The target was a Trm112 family protein.

Target sequence: MAHLSKQLLEVLRCPVTGAALVERDGVLVSGESGPDGLRRTYRLEEGIPVLLASEAQTAASDAAHPGTR

Starting minibinder sequence: MKKLKEKLSKEERELVKIIAKGPSAIEEAKKWLEKNPDLATTAVSLVMFVGKENGIPDEVVDKFNNIVAEVMKKRSS

This is the structural model for those sequences.
């Protein structure tokens, strides 16, 4: 099974913003906010990142409850 | 996977079809990428999904992803 390497991830860019992507908590996060002030996130399905602009989610929903673990 | 294919553009569906041909399609996929450099990041996802779905060897998927990395580095520099 192919893996998303760190080297590959470092060259990929967010399909919405064009920013670099970082892996956080099992998802990929755009390094820059979009025009709405929210960072785009991309889920992994079975270890495969879903890097389609239509599938982008926003980091605000994940950040809405900091420290409420 | 079926839902992701329903959302694809024409160009993205062309890539899926190319990769579904198997490991011999890597050169055709490279030509597709040269025509569609703005879709390089999305192409990684499609190739990995299509490769898993169609039993494409990991080495073929990795080879395509290396080609994507080269294209992205050229576009970024």
């Amino acid at each position: 099974m192919a893996h998303l390497s760190k080297q590959l991830l470092e060259v990929l860019r967010c399909p919405v913003t064009g920013a670099a992507l970082v892996e956080r908590d099992g998802v990929l996060v755009s390094g820059e906010s979009g025009p709405d002030g929210l960072r785009r996130t991309y889920r992994l399905e079975e270890g495969i990142p879903v890097l389609l602009a239509s599938e982008a989610q926003t980091a605000a929903s994940d950040a809405a409850h900091p420290g409420t673990r | 996977m079926k839902k992701l294919k329903e959302k694809l553009s024409k160009e993205e569906r062309e890539l899926v079809k190319i990769i579904a041909k198997g490991p011999s399609a890597i050169e055709e996929a490279k030509k597709w990428l040269e025509k569609n450099p703005d879709l390089a990041t999305t192409a990684v996802s499609l190739v990995m999904f299509v490769g898993k779905e169609n039993g494409i060897p990991d080495e073929v998927v990795d080879k395509f992803n290396n080609i994507v990395a080269e294209v992205m580095k050229k576009r970024s520099s």

Every structure and every shift in binding described here was computed, not measured.

## Candidate 1

K3W+A69V+S76Q replaced binder A69, which grazed target L8 and V11, and two residues without lasting contacts. Predicted affinity rose, and this candidate became the template for further changes. W3 hydrogen-bonded to target E45 and lay against V50, L52 and E55, while V69 settled onto target L8 and V11. Better coverage of nonpolar surface probably helped, though no change was tested alone.

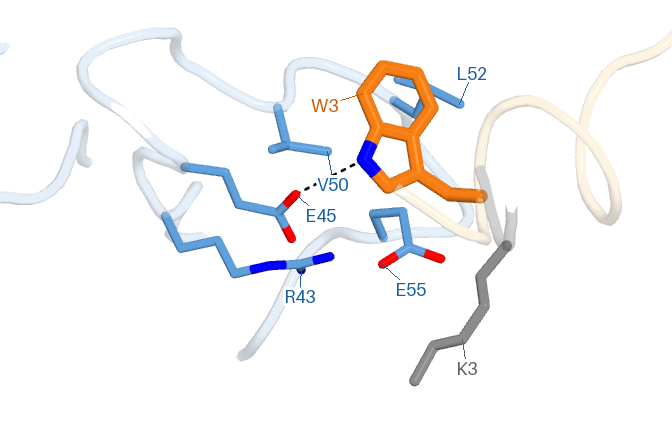
K3W beside target E45, V50 and L52, with the old side chain gray, the new one orange and target residues blue. Here and below, any dashes link polar atoms that lie close in one sampled model; the discussion ignores those that don't recur across predictions.

## Candidate 2

In K7R+S24E, the old lysine formed a salt bridge with target E55, and the serine had no steady partner. Predicted binding was stronger, so both changes entered the template. R7 kept the bridge and added a backbone hydrogen bond with target S54, perhaps outweighing repulsion from target R43.

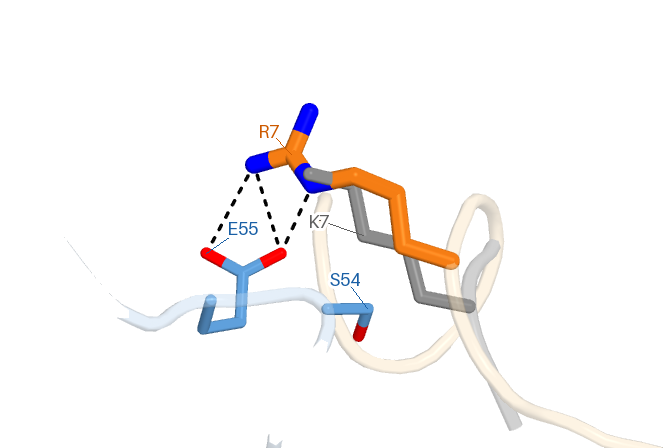
K7R with target S54 and E55.

## Candidate 3

Before V44I+F49M+K73L, the valine touched target L8, the phenylalanine covered E45, I48 and V50, and the lysine skimmed Q7 and V11. Predicted affinity fell. I44 reached target L12, but M49 lacked the contact with target E45, and binder N65 and V69 left target L8. The losses apparently dominated.

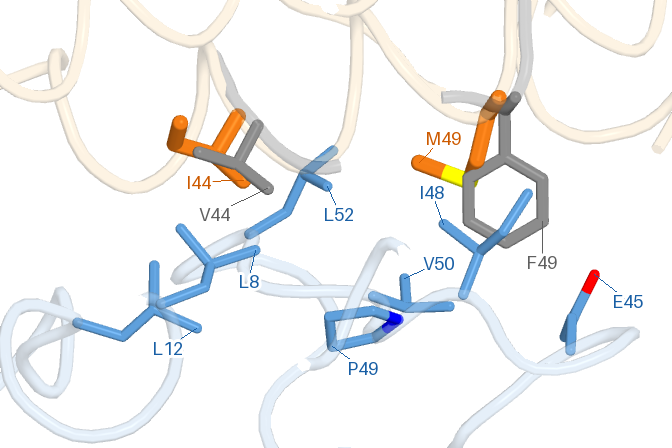
F49M and V44I with target L8, L12, E45 and I48.

## Candidate 4

W3F+E12W+M48G removed the tryptophan bonded to target E45, a glutamate near target L52 and a methionine against target H3 and I48. The predicted effect was negative. F3 still met target V50 and L52 but could not donate the hydrogen bond, and glycine left almost no packing. Either loss could have mattered.

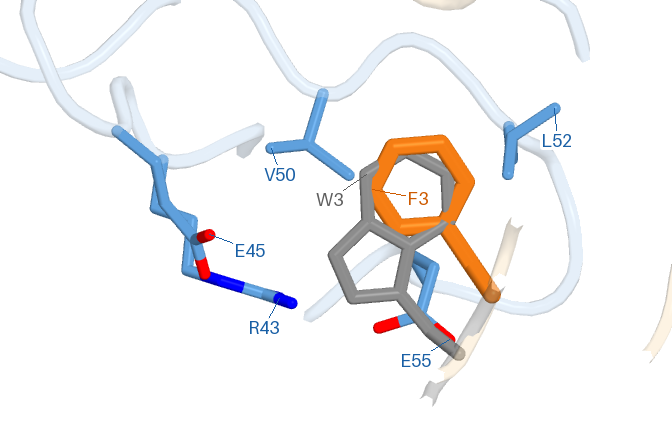
W3F with target E45, V50 and L52.

## Candidate 5

K2N+N65Q+M72L altered a free lysine, an asparagine on target L8 and a methionine on target V11 and R13. Predicted affinity was essentially unchanged, and the template stayed. Q65 and L72 made little contact, suggesting that the old contacts were dispensable or offset by new ones, such as binder K73 on target V11.

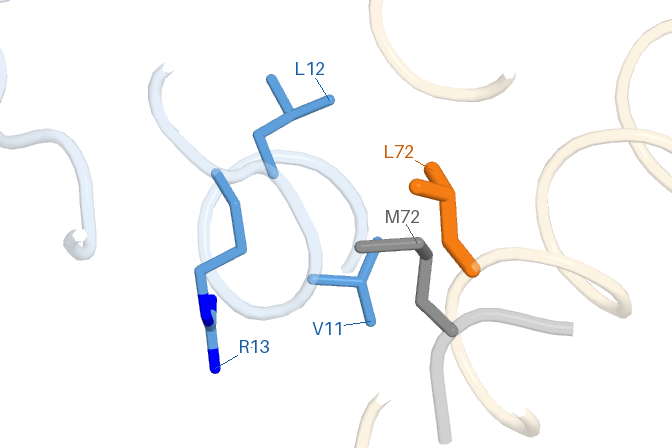
M72L with target V11, L12 and R13.

## Candidate 6

In T41F+D58N+Q76K, the threonine had bonded to target R13's backbone, the aspartate had touched target M1 and A2, and the glutamine had bonded to target V11 and R13. Predicted binding was much weaker. F41 lost the backbone bond, and K76 put a positive charge beside target R13, both plausible penalties.

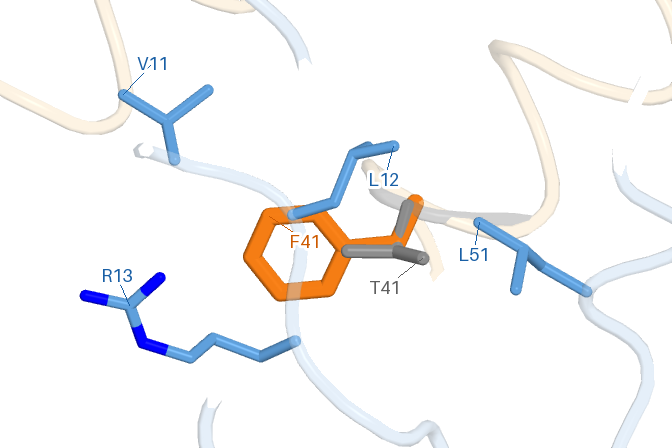
T41F with target L12, R13 and L51.

## Candidate 7

S45N+F49A+V69M replaced a serine hydrogen-bonded to the backbone of target P49 and L51, the ring over target E45, I48 and V50, and a valine on target Q7, L8 and V11. By the model, this candidate was far less likely to bind. N45 made neither bond, A49 scarcely reached target I48, and M69 lost target V11. Both bonding and packing seem to have suffered.

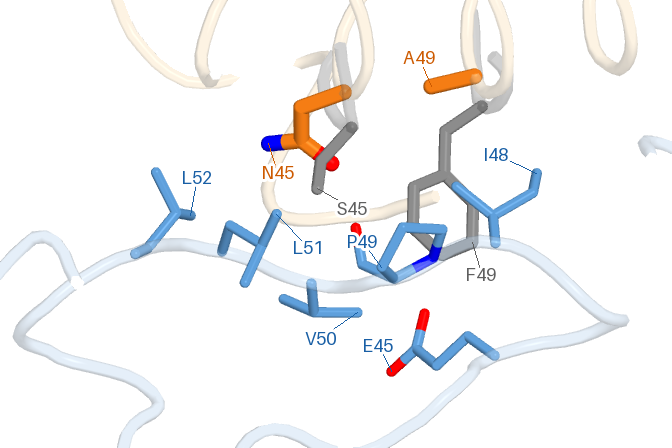
S45N and F49A with target I48, P49 and L51.

## Candidate 8

M1L+S45K+D62E changed the same serine, along with a methionine brushing target E45 and an aspartate brushing target A2 and H3. Predicted affinity fell sharply. The binder could not be placed reliably, so no contacts explain the result, though lysine may be too long for the serine's site.

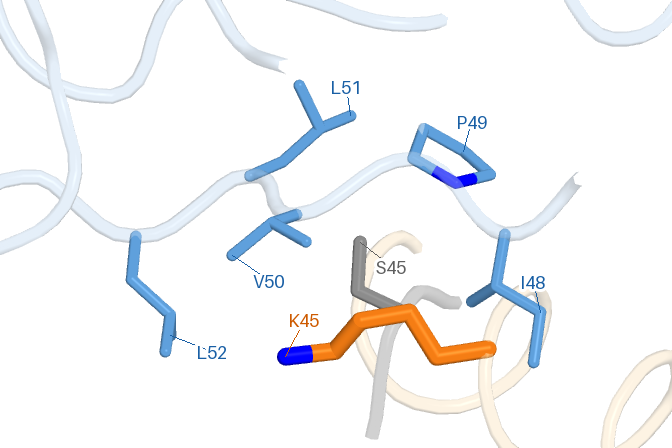
S45K with target P49, V50 and L51.

## Candidate 9

T42Y+S45Y+F49M exchanged two small residues bonded to target L51's backbone, plus the ring over target I48. Predicted affinity was lower. The tyrosines leaned on target L52 without those bonds, and binder W3 lost target E45, V50 and L52. Bulk was apparently a poor substitute for close hydrogen bonding.

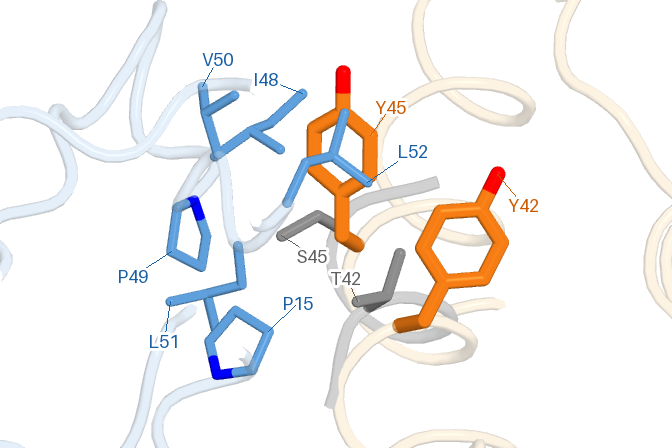
S45Y and T42Y with target P49, L51 and L52.

## Candidate 10

R7K+M72L took away the arginine at target S54 and E55 and the methionine at target V11 and R13. Predicted binding weakened. K7 retained only the salt bridge, and L72 touched only target V11. Since M72L had been tolerated in candidate 5, losing arginine was the likelier cause.

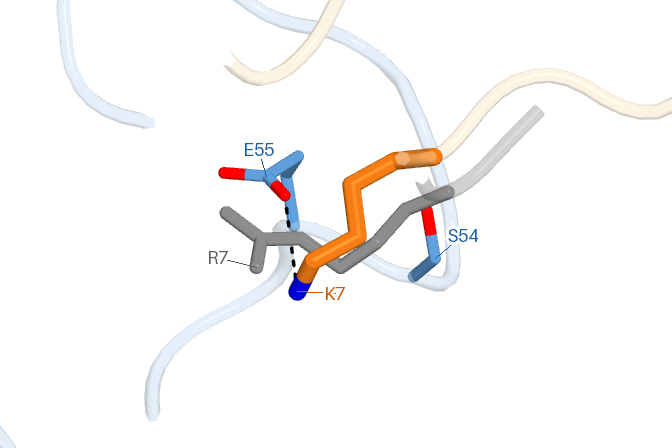
R7K with target S54 and E55.

## Candidate 11

R7K+T41N replaced that arginine again, with the threonine that touched target L12, R13 and L51. The predicted effect was negative. N41 preserved the threonine's contacts, backbone bond included, whereas K7 lacked the bond to target S54. This again suggested a preference for arginine.

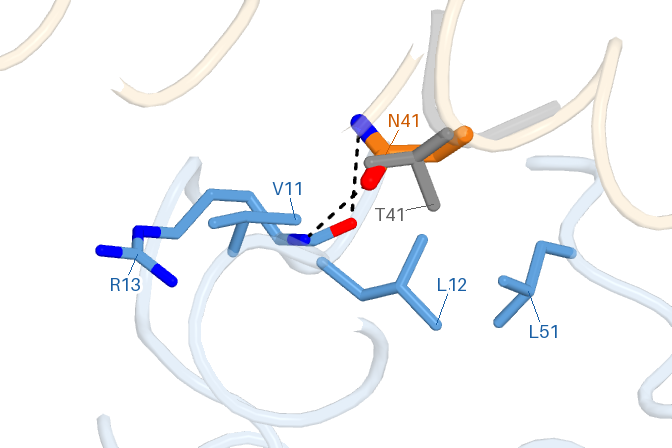
T41N with target L12, R13 and L51.

## Candidate 12

Before L8F+V69W+M72E, the binder's leucine grazed target L52, its valine met target Q7, L8 and V11, and its methionine met V11 and R13. Predicted affinity was far lower. F8 rested on target L52 and W69 bonded to target Q7's backbone, while E72 lost target R13. These contacts hardly explain so large a drop, though bulk or charge beside target V11 may have been costly.

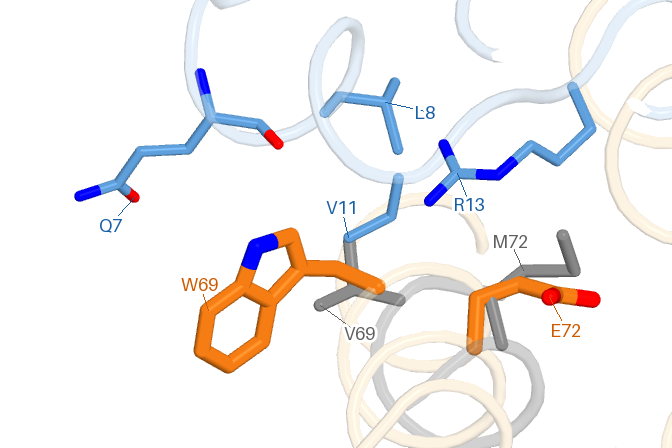
V69W and M72E with target Q7, L8, V11 and R13.

## Candidate 13

E12F+D58G removed binder acids that lay near target L52 and against target M1 and A2, respectively. The model rated this candidate less likely to bind. Neither new residue held a contact. Glycine may also have loosened its helix.

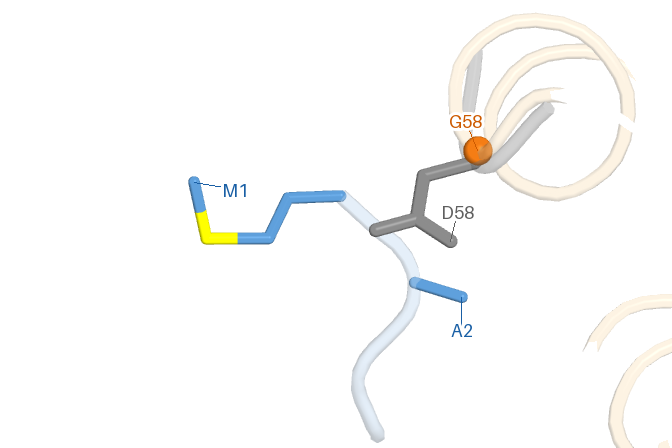
D58G with target M1 and A2.

## Candidate 14

M1S+T41N+M72L replaced a methionine brushing target E45, the threonine bonded to target R13 and the methionine on target V11 and R13. Predicted affinity was higher, and all three changes joined the template. S1 hydrogen-bonded to target E45, N41 kept the backbone bond, and L72 made only light contact. The new bond may have helped, but its contribution was not isolated.

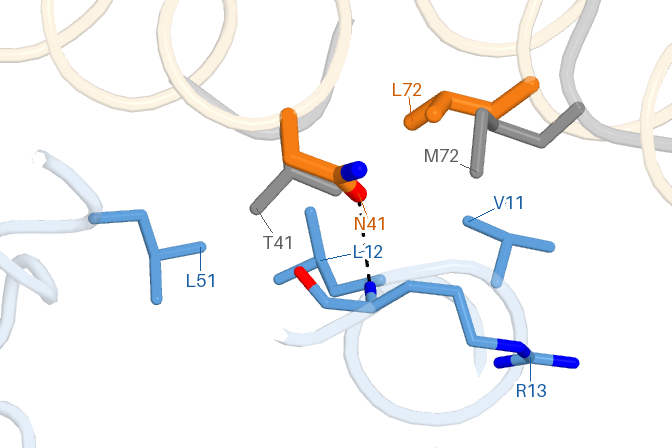
T41N and M72L with target V11, L12 and R13.

## Candidate 15

L8F+N41M changed the binder's leucine near target L52 and its asparagine bonded to target R13. The predicted effect was strongly negative. F8 had no lasting contact. M41 lay against target L12, R13 and L51 without a hydrogen bond, and binder T42 lost its bond to target L51. Packing probably could not repay leaving those backbone groups unpaired.

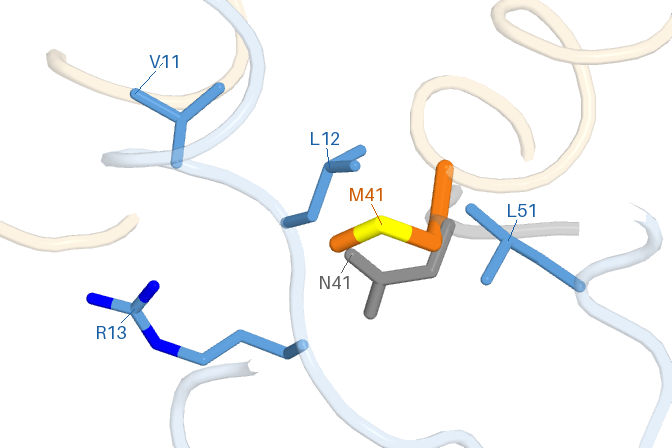
N41M with target L12, R13 and L51.

## Candidate 16

In S1H+W3L+Q76E, the serine and tryptophan had bonded to target E45, and the glutamine to target V11 and R13. Predicted binding became much weaker. H1 bonded to target E46 and E76 formed a salt bridge with target R13, but L3 abandoned target E45, V50 and L52. Losing the tryptophan ring plausibly outweighed the new pairings.

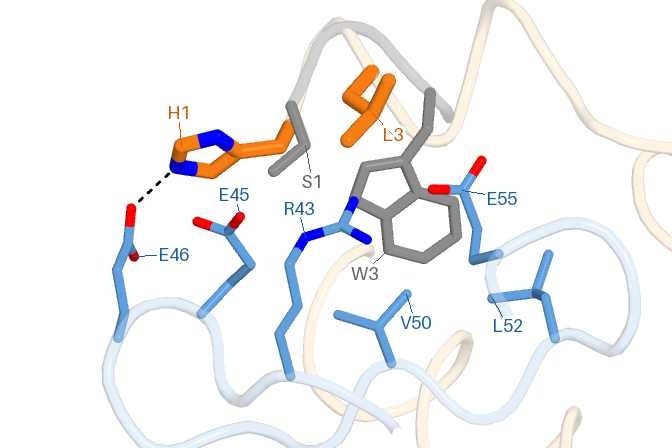
W3L and S1H with target E45, E46, V50 and L52.

## Candidate 17

W3V+S45W+Q76D replaced residues bonded, respectively, to target E45, to P49 and L51, and to V11 and R13. Predicted affinity fell steeply. No dependable arrangement of the complex emerged, so crowding by binder W45 was only a possible explanation.

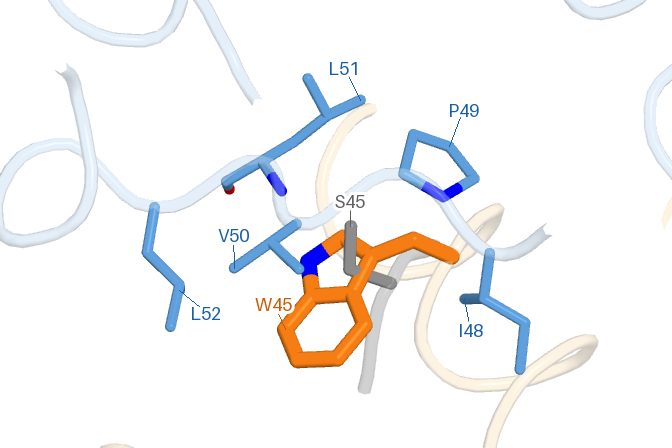
S45W with target P49, V50 and L51.

## Candidate 18

K31A+F49Y altered a lysine without a target partner and the ring covering target E45, I48 and V50. Predicted binding was weaker. A31 made no contact, and Y49 kept only target I48, suggesting that the added hydroxyl disturbed the ring's fit.

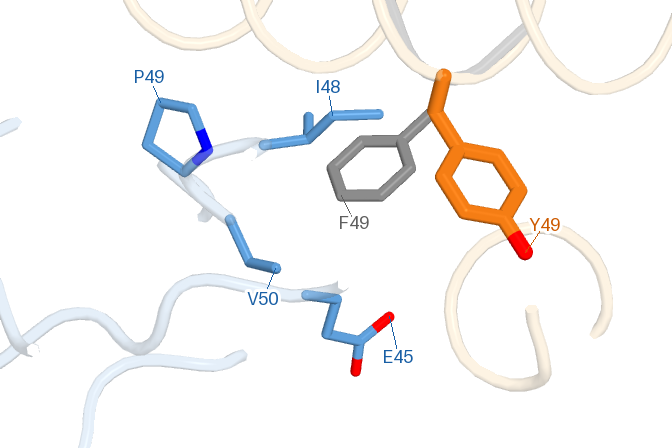
F49Y with target E45, I48 and V50.

## What the predictions favored

Candidate 14 was the best overall, with far stronger predicted binding than the start. It carried M1S+K3W+K7R+S24E+T41N+A69V+M72L+S76Q.

Final sequence: SKWLKERLSKEERELVKIIAKGPEAIEEAKKWLEKNPDLANTAVSLVMFVGKENGIPDEVVDKFNNIVVEVLKKRQS

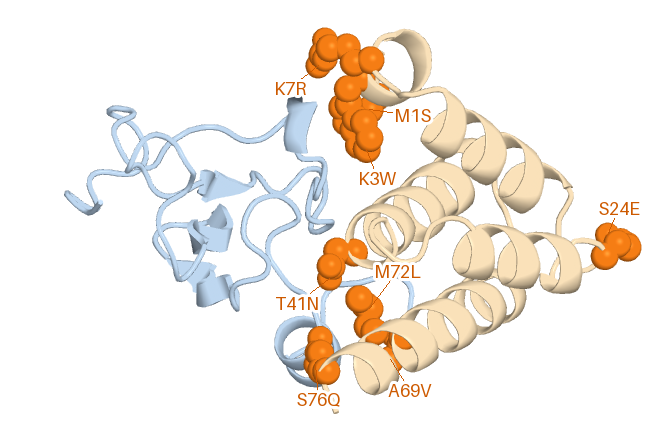
The final complex, with the target pale blue, the binder pale orange and the changed side chains as orange spheres.

The predictions favored small polar binder residues that bonded to the target's backbone: threonine or asparagine at 41 for target R13, T42 for target L51, and S45 for target P49 and L51. Around these, they favored W3 spanning target E45, V50 and L52, R7 pairing with target E55, and M48 and F49 covering target I48. A compact V69 and a neutral, hydrogen-bonding Q76 suited the region around target V11.

They disfavored larger residues at binder position 45, nonpolar ones at 41, replacements for W3 or F49, and glycine at 48 or 58. Because changes always came in groups, these preferences remain inferences, but added packing repeatedly failed to make up for lost backbone hydrogen bonds in the model.